# A nanobody against an actinomycete acyl carrier protein

Target, an acyl carrier protein from Actinomycetes: MGGTLARLLADVAHVDEVPLDSHFFHDLGADSLVMAHFCARVRKRPDLPSVSMRDIYRHPTIRDLTAA

Starting nanobody (VHH): EVQLVESGGGLVQPGGSLRLSCAASGRTFSDEGLAWFRQAPGQEREFVAGISASGGSTLYADSVRGRFTNSRDNSKNTLYLQMNSLRAEDTAVYYCAAFDVASLEYLRDDELVEYWGQGTLVTVSS

Backbone model:
Amino acid sequence: MGGTLARLLADVAHVDEVPLDSHFFHDLGADSLVMAHFCARVRKRPDLPSVSMRDIYRHPTIRDLTAA
Amino acid sequence: EVQLVESGGGLVQPGGSLRLSCAASGRTFSDEGLAWFRQAPGQEREFVAGISASGGSTLYADSVRGRFTNSRDNSKNTLYLQMNSLRAEDTAVYYCAAFDVASLEYLRDDELVEYWGQGTLVTVSS
Repeated sequence: MGGTLARLLADVAHVDEVPLDSHFFHDLGADSLVMAHFCARVRKRPDLPSVSMRDIYRHPTIRDLTAA
Repeated sequence: EVQLVESGGGLVQPGGSLRLSCAASGRTFSDEGLAWFRQAPGQEREFVAGISASGGSTLYADSVRGRFTNSRDNSKNTLYLQMNSLRAEDTAVYYCAAFDVASLEYLRDDELVEYWGQGTLVTVSS
């Protein structure tokens, strides 16, 4: 789960990889638009649970998202 | 659990006016951008109007600017579209959309819509 989310975010954010403990906004430098597109991509994947921007703000790393 | 329910559609003459409402339930949307989209038969869904979370800023498609007014009442969790000077080309199903973002400029992108309403039909005909 976490590895799949990290790869998907890396693709959306145009970076080589997303470490599981990297803060989306502070460490990766993503903005709310990048993260909204990530959420949209996750919604299109039937094998993944939905992720909202509220989840992103509450759980700002891949590790935190998967624990939730 | 979250629902958006549009109302106020119907048949109206060219030059007439109509007011659409979108009642949101399941949670409060005061922190999110809201918008109206529309789709005529055989056409792609198109952006009509967007409004920021605060209601302080609005964005309109060029085809409706000056004729339509988008507003929201966060105390009622409701989005409104006042449509004046209606034309035959305004005939469409109008959809309420709630976004995963608050910023006005992103509200044109229907891929960012988190929840859609079921739509309300507006027919402008003599």

The target site comprised the helical residues Ser32, Leu33, Ala36, His37, Ala40, Arg43, Lys44, Met53, Arg54 and Tyr57, plus Ser52 in a loop. Numbering is sequential along each chain, with no antibody scheme applied.

All structures and effects on binding were computed, and none was measured. Each variant was made from, and compared with, the template, the best design up to that point. Mutations were always in the nanobody, whose starting sequence could not be placed reliably on the target.

## Variant 1

The CDR3 pair p.Val101Glu and p.Val113Glu was predicted to be damaging. Two small hydrophobic side chains became acids, but with neither design reliably docked, contacts offered no explanation. The starting sequence remained the template.

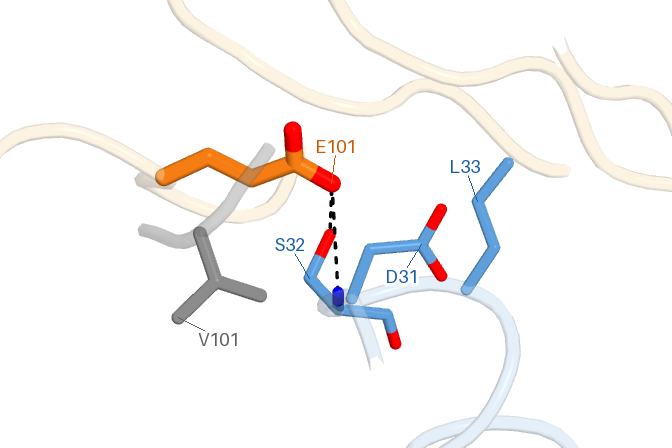
Close-up of p.Val101Glu near target Asp31, Ser32 and Leu33, with the template overlaid on the variant's pose (old side chain gray, new orange, target blue). In every panel, a dashed line is a polar contact in that particular model; the text counts only contacts that most of the models share.

## Variant 2

With p.Tyr106His and p.Glu114Ile in CDR3, computed binding went down. One ring shrank and an acid became hydrophobic. Placement was still too uncertain to interpret, and both were dropped.

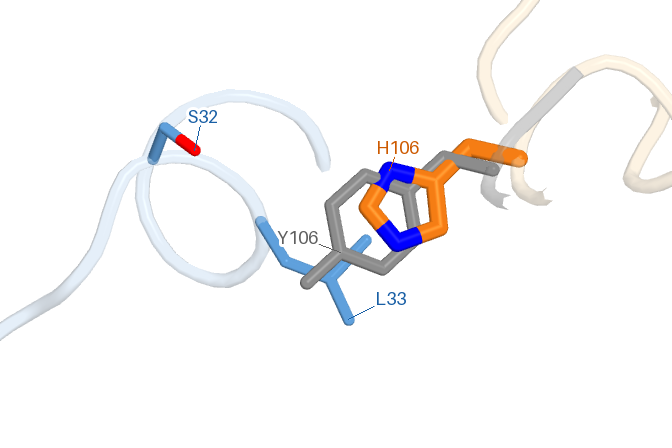
Close-up of p.Tyr106His with target Ser32 and Leu33.

## Variant 3

Together, p.Phe99Ile, p.Asp100Gly and p.Ser103Leu in CDR3 were computed to be favorable. A credible pose emerged, although Gly100 only brushed target Met53, and Ile99 and Leu103 made no consistent contact. Glycine's small size and flexibility may have let the loop settle, but its contribution was not isolated. All three entered the template.

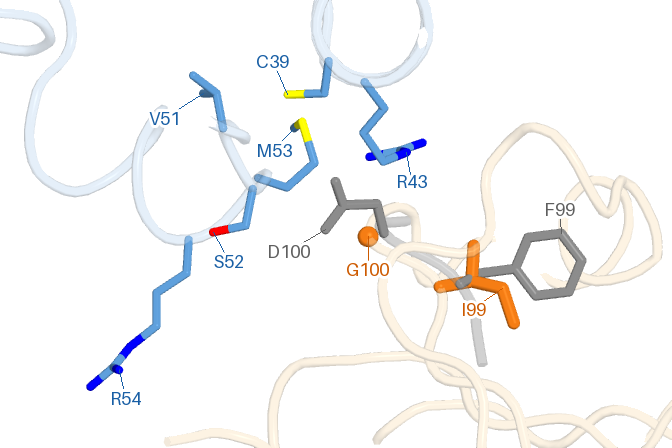
Close-up of p.Asp100Gly and p.Phe99Ile with target Arg43, Ser52, Met53 and Arg54.

## Variant 4

The modelled interface deteriorated sharply with p.Arg27Glu in CDR1 and p.Val113Asp and p.Glu114Asp in CDR3. In the template, Arg27 lay against target Arg54 despite their like charges, and Val113 grazed target Arg43. Glu114 formed a salt bridge with that same Arg43, rested on target Ser52 and hydrogen-bonded to the target's Met53 backbone. Aspartate, one carbon shorter, may not have reached these partners. The pose became unreliable, and the template stood.

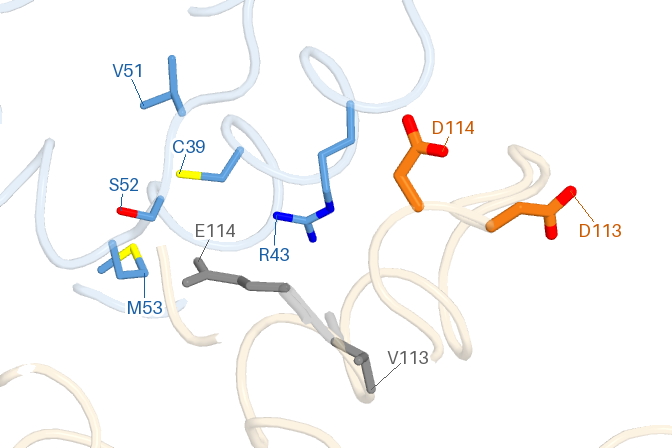
Close-up of p.Glu114Asp and p.Val113Asp, overlaid on the template's pose, with target Arg43, Ser52 and Met53.

## Variant 5

Combining p.Glu32Tyr in CDR1 with p.Ile99Phe, p.Gly100Asp and p.Glu111Asp was predicted to be severely damaging. The nanobody's Glu32 had no regular partner, but Glu111 had held target Lys44 by a salt bridge and target Arg43 by a backbone hydrogen bond. Shortening it, or undoing two mutations from variant 3, could explain the loss of a dependable pose. None was kept.

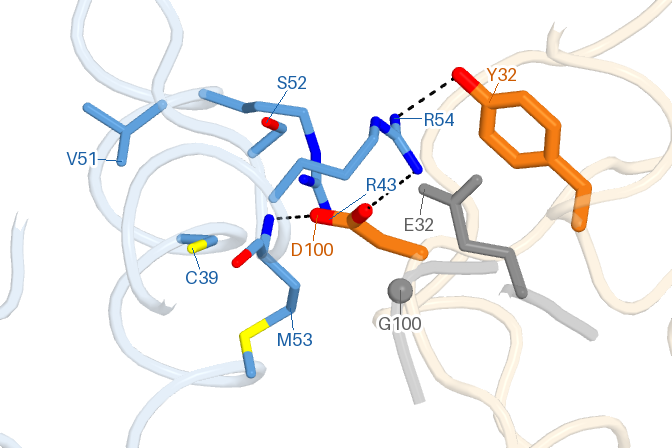
Close-up of p.Gly100Asp and p.Glu32Tyr with target Arg43, Ser52, Met53 and Arg54.

## Variant 6

Computed binding fell steeply with p.Leu112Tyr, p.Val113Lys and p.Tyr115Ser in CDR3. Leu112 had nestled against target Ala36 and His37, while Tyr115 only skimmed target Ser52. Tyrosine may have been too bulky at 112, and Lys113 would have brought positive charge near target Arg43. Docking became uncertain, and the set was discarded.

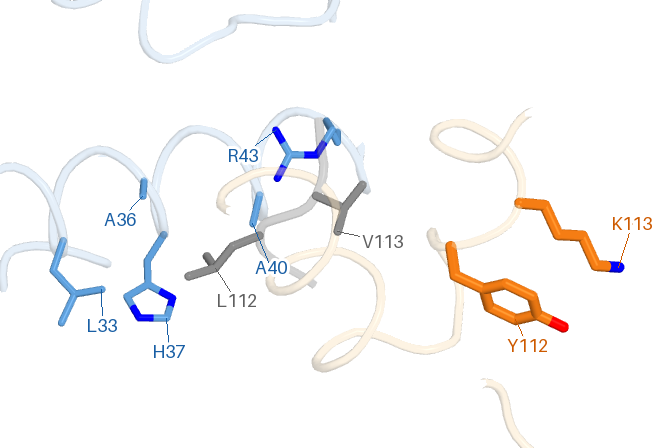
Close-up of p.Leu112Tyr and p.Val113Lys, overlaid on the template's pose, with target Ala36, His37 and Arg43.

## Variant 7

The CDR3 mutations p.Val101Leu and p.Arg108Gly were computed to be strongly unfavorable. Val101 had lightly touched target Ser32 and Ala36, and Arg108 had no persistent contact. Those contacts did not explain why the pose was lost, although glycine could have loosened the loop. The template was unchanged.

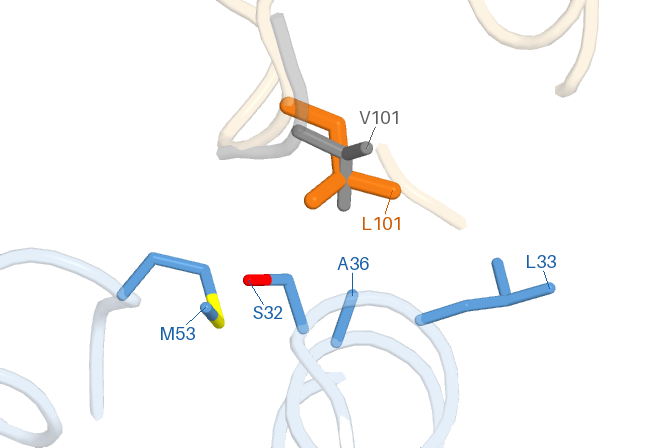
Close-up of p.Val101Leu with target Ser32, Leu33, Ala36 and Met53.

## Variant 8

With only p.Glu111Asp and p.Glu114Asp, the modelled interface deteriorated greatly. No trustworthy pose remained, although both charges were conserved. This suggested that at least one of these glutamates needed its length to reach the target, Lys44 for Glu111 or Arg43 and the Met53 backbone for Glu114. Both glutamates stayed.

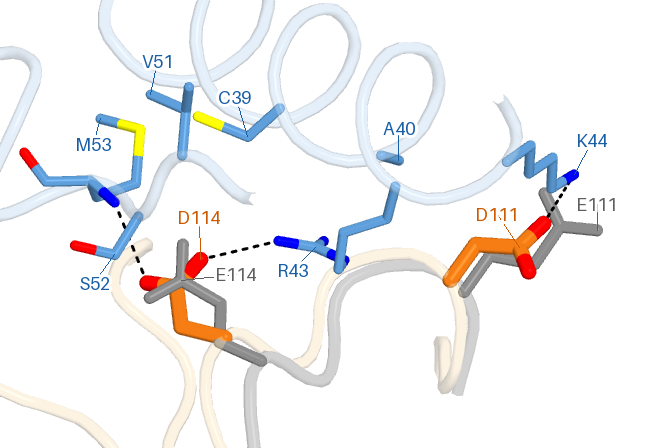
Close-up of p.Glu114Asp and p.Glu111Asp with target Arg43, Lys44, Ser52 and Met53.

## Variant 9

Pairing p.Leu34Met in CDR1 with p.Ala102Asp in CDR3 was predicted to be advantageous. Neither position engaged the target consistently before or after, but Val101 now sat more firmly against target Ser32, hinting at an indirect effect on loop shape. Both were carried forward.

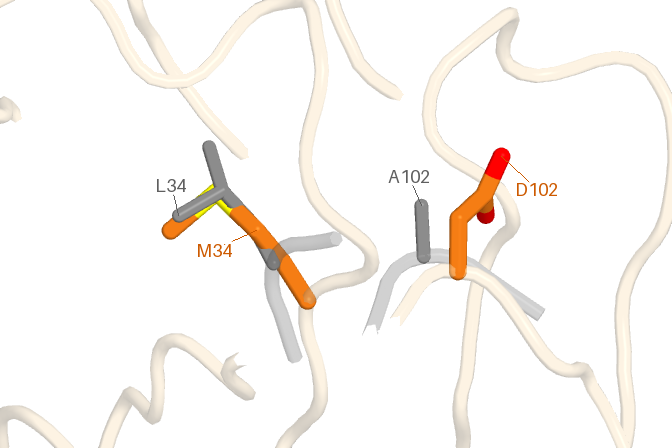
Close-up of p.Leu34Met and p.Ala102Asp, with no target residue near enough to draw.

## Variant 10

Computed binding went up with p.Val101Leu and p.Tyr106Thr. Where valine had leaned on target Ser32, the longer leucine spread across target Ser32, Leu33, Ala36 and Met53, a largely nonpolar patch. Thr106 kept only a trace of tyrosine's contact with Leu33. Broader burial at 101 plausibly helped, though the same leucine had lost in variant 7, so context evidently mattered. This became the template.

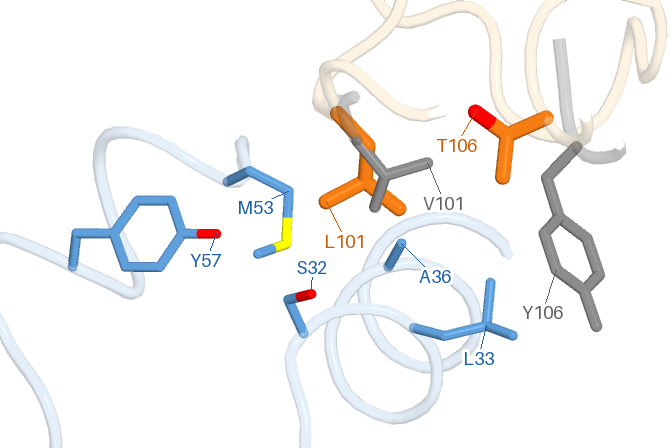
Close-up of p.Val101Leu and p.Tyr106Thr with target Ser32, Leu33, Ala36 and Met53.

## Variant 11

The set p.Arg27Glu, p.Thr28Trp, p.Asp109Ser and p.Val113Trp was computed to be unfavorable. In CDR1, Trp28 pressed against target Arg54, which threonine had merely brushed, but Glu27 lost hold of it. Ser109 gave up a faint contact with target His37, and Trp113 lacked the backbone hydrogen bond that Val113 by now made to target Arg43.

Elsewhere, Gly100 and Leu112 gained backbone hydrogen bonds to target Tyr57 and Arg43, respectively, and Glu114 regained its Arg43 salt bridge, while Leu101 came away from target Met53. The gains apparently did not offset the losses, and the template was retained.

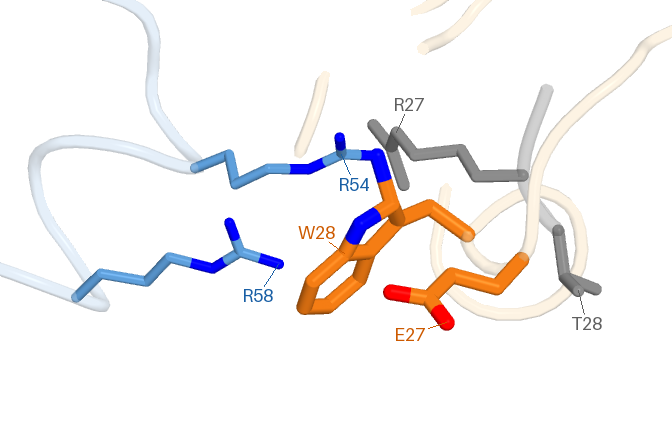
Close-up of p.Arg27Glu and p.Thr28Trp, with the template overlaid on the variant's pose, beside target Arg54 and Arg58.

## Variant 12

Introducing p.Thr106Trp, p.Glu111Trp and p.Leu112Trp drove computed binding far down. The mutations removed the acid paired with target Lys44 and put large rings where leucine had fitted against target Ala36 and His37. Lost charge pairing and crowding were both plausible causes. The variant could not be positioned reliably and was set aside.

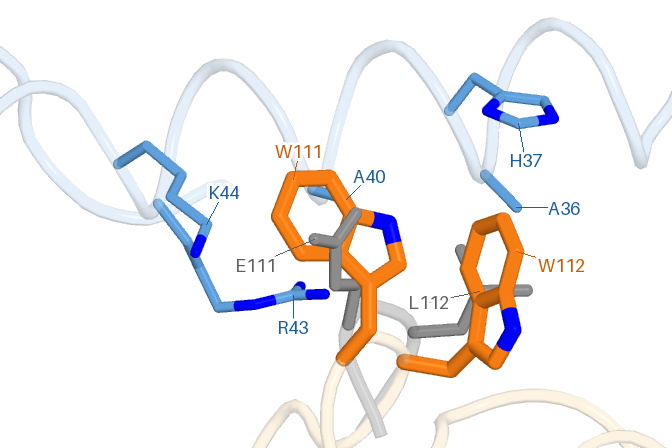
Close-up of p.Leu112Trp and p.Glu111Trp with target Ala36, His37, Arg43 and Lys44.

## Variant 13

Together, p.Arg27Lys and p.Leu112Ser were predicted to be highly damaging. Lysine kept the charge but not the flat guanidinium group that could lie against target Arg54, and serine offered little to cover target Ala36 and His37. Either might have cost the design its defined pose, and neither was adopted.

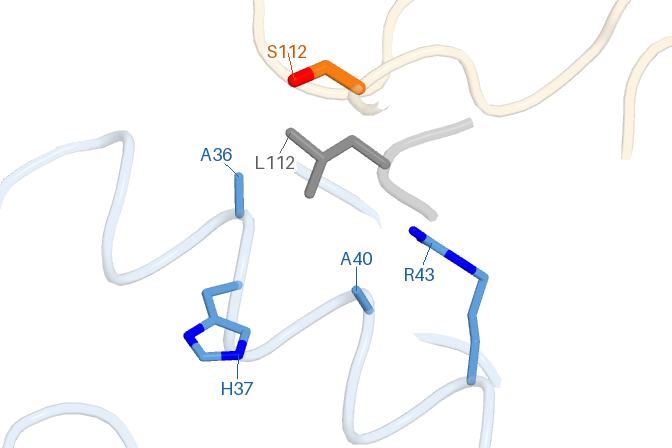
Close-up of p.Leu112Ser with target Ala36, His37, Ala40 and Arg43.

## Variant 14

The modelled interface deteriorated markedly with p.Arg27Glu and p.Gly100Ser. Yet Glu27 replaced a like-charge pairing with a salt bridge to target Arg54, and Ser100 met target Met53 more fully than glycine had. These contacts did not explain the result, though losing glycine may have strained CDR3. The template stood.

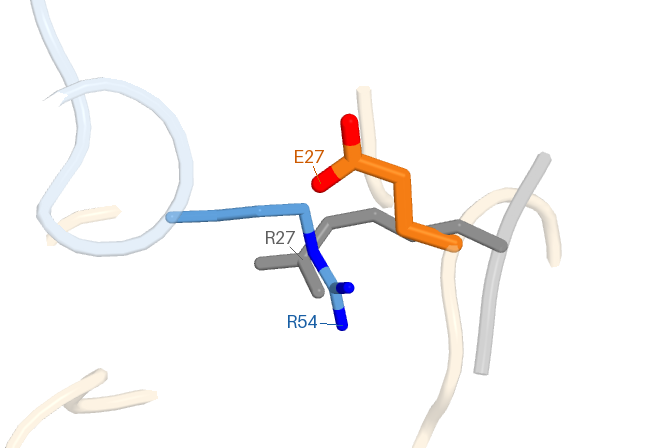
Close-up of p.Arg27Glu with target Arg54.

## Variant 15

The combination of p.Leu101Ile, p.Leu112Ile, p.Val113Pro and p.Tyr115Leu was computed to be very unfavorable. Isoleucine branches nearer the backbone than leucine and may have fitted the target helix poorly at either position. Proline, lacking an amide hydrogen, could have disturbed the backbone bonding to target Arg43. No convincing pose survived, and all four were rejected.

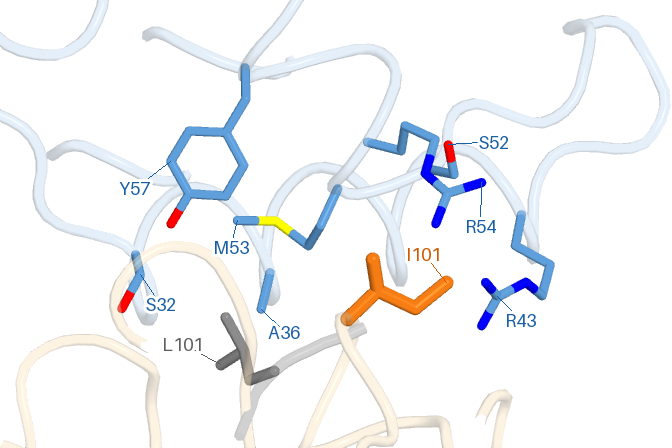
Close-up of p.Leu101Ile with target Ser32, Ala36, Met53 and Tyr57.

## Variant 16

Computed binding dropped heavily with p.Glu32Tyr, p.Gly100Glu, p.Leu103Val and p.Glu114Asn. Nanobody positions 32 and 103 had no lasting contacts, which made the other two likelier causes. Glutamate added bulk and charge beside target Met53, and asparagine shortened and neutralized the side chain that had reached target Ser52 and the Met53 backbone. Placement became doubtful, and none was kept.

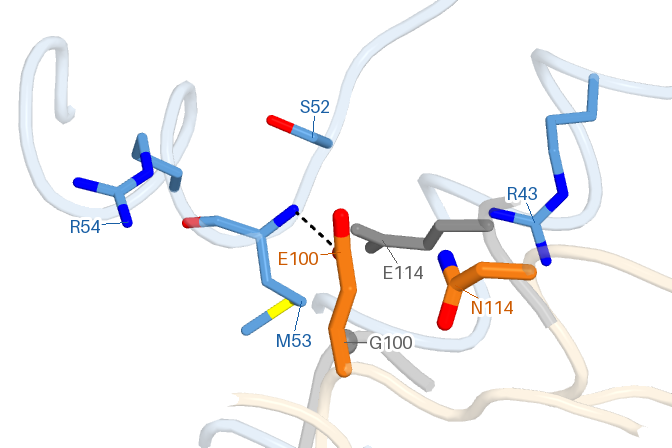
Close-up of p.Glu114Asn and p.Gly100Glu with target Arg43, Ser52, Met53 and Arg54.

## Variant 17

The pair p.Gly100Pro and p.Leu101Val was predicted to be severely damaging. Pro100 lay against target Met53, but Val101 lost that contact and only skimmed target Ser32, Leu33 and Ala36. Thinner packing and a stiffer loop may both have contributed. The template was unchanged.

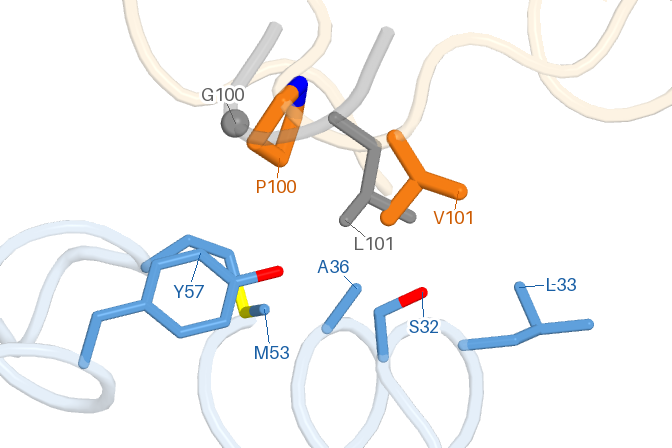
Close-up of p.Leu101Val and p.Gly100Pro with target Ser32, Leu33, Ala36 and Met53.

## Variant 18

With p.Gly100Arg and p.Leu101Val, the modelled interface deteriorated drastically. This time the pose itself was uncertain. Since Val101 had supported one in earlier designs, suspicion fell on the long, positive arginine near target Met53 and Arg54. Both mutations were dropped.

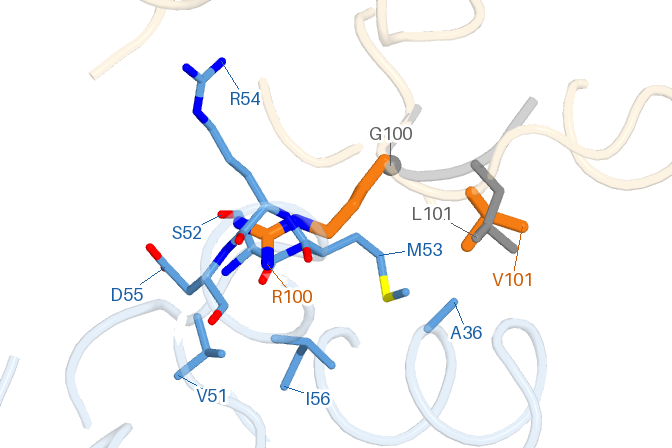
Close-up of p.Leu101Val and p.Gly100Arg, overlaid on the template's pose, with target Ala36, Met53 and Arg54.

## Variant 19

The modelled interface improved with p.Glu32Arg in CDR1, p.Ala53Trp in CDR2, and p.Leu107Phe and p.Asp110Pro in CDR3. None of these positions held a stable target contact before or after. However, Glu111 now also rested against its salt-bridge partner, target Lys44. Pro110 may have steadied its neighbor, but the effects could not be separated. All four were kept.

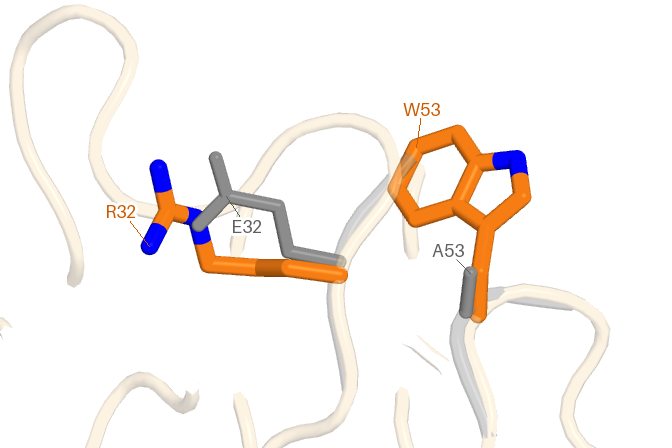
Close-up of p.Glu32Arg and p.Ala53Trp, with no target residue within drawing range.

## The resulting design

Variant 19 was the best overall, combining the mutations of variants 3, 9, 10 and 19. It had a confidently modelled interface and far better predicted binding than the start.

Final sequence: EVQLVESGGGLVQPGGSLRLSCAASGRTFSDRGMAWFRQAPGQEREFVAGISWSGGSTLYADSVRGRFTNSRDNSKNTLYLQMNSLRAEDTAVYYCAAIGLDLLETFRDPELVEYWGQGTLVTVSS

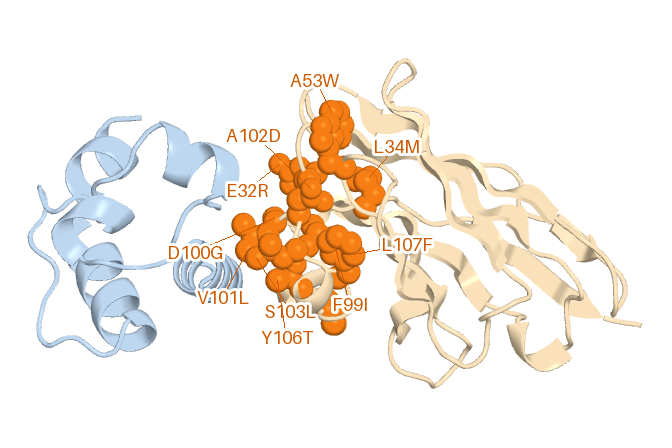
The whole final complex, with the target pale blue, the nanobody pale orange and side chains that differ from the start as orange spheres.

## What this target wants

The predictions favored an interface carried mainly by CDR3, with two leucines on the target's helical surface: Leu101 over Ser32, Leu33, Ala36 and Met53, and Leu112 against Ala36 and His37. They also favored two full-length glutamates, Glu111 pairing with target Lys44 and Glu114 reaching target Ser52 and the Met53 backbone. Glu111 and Val113 secured target Arg43 through backbone hydrogen bonds. From CDR1, Arg27 lay against target Arg54, and no variant offering an opposite charge there came out ahead.

The models argued against shortening the glutamates, replacing Gly100, putting smaller, differently branched or aromatic residues in place of those leucines, and placing charge, bulk or proline at 113. Because mutations always came in groups, these preferences remain inferences. Most retained mutations made little or no direct contact, suggesting that the predictions also rewarded loops shaped to present these few side chains well.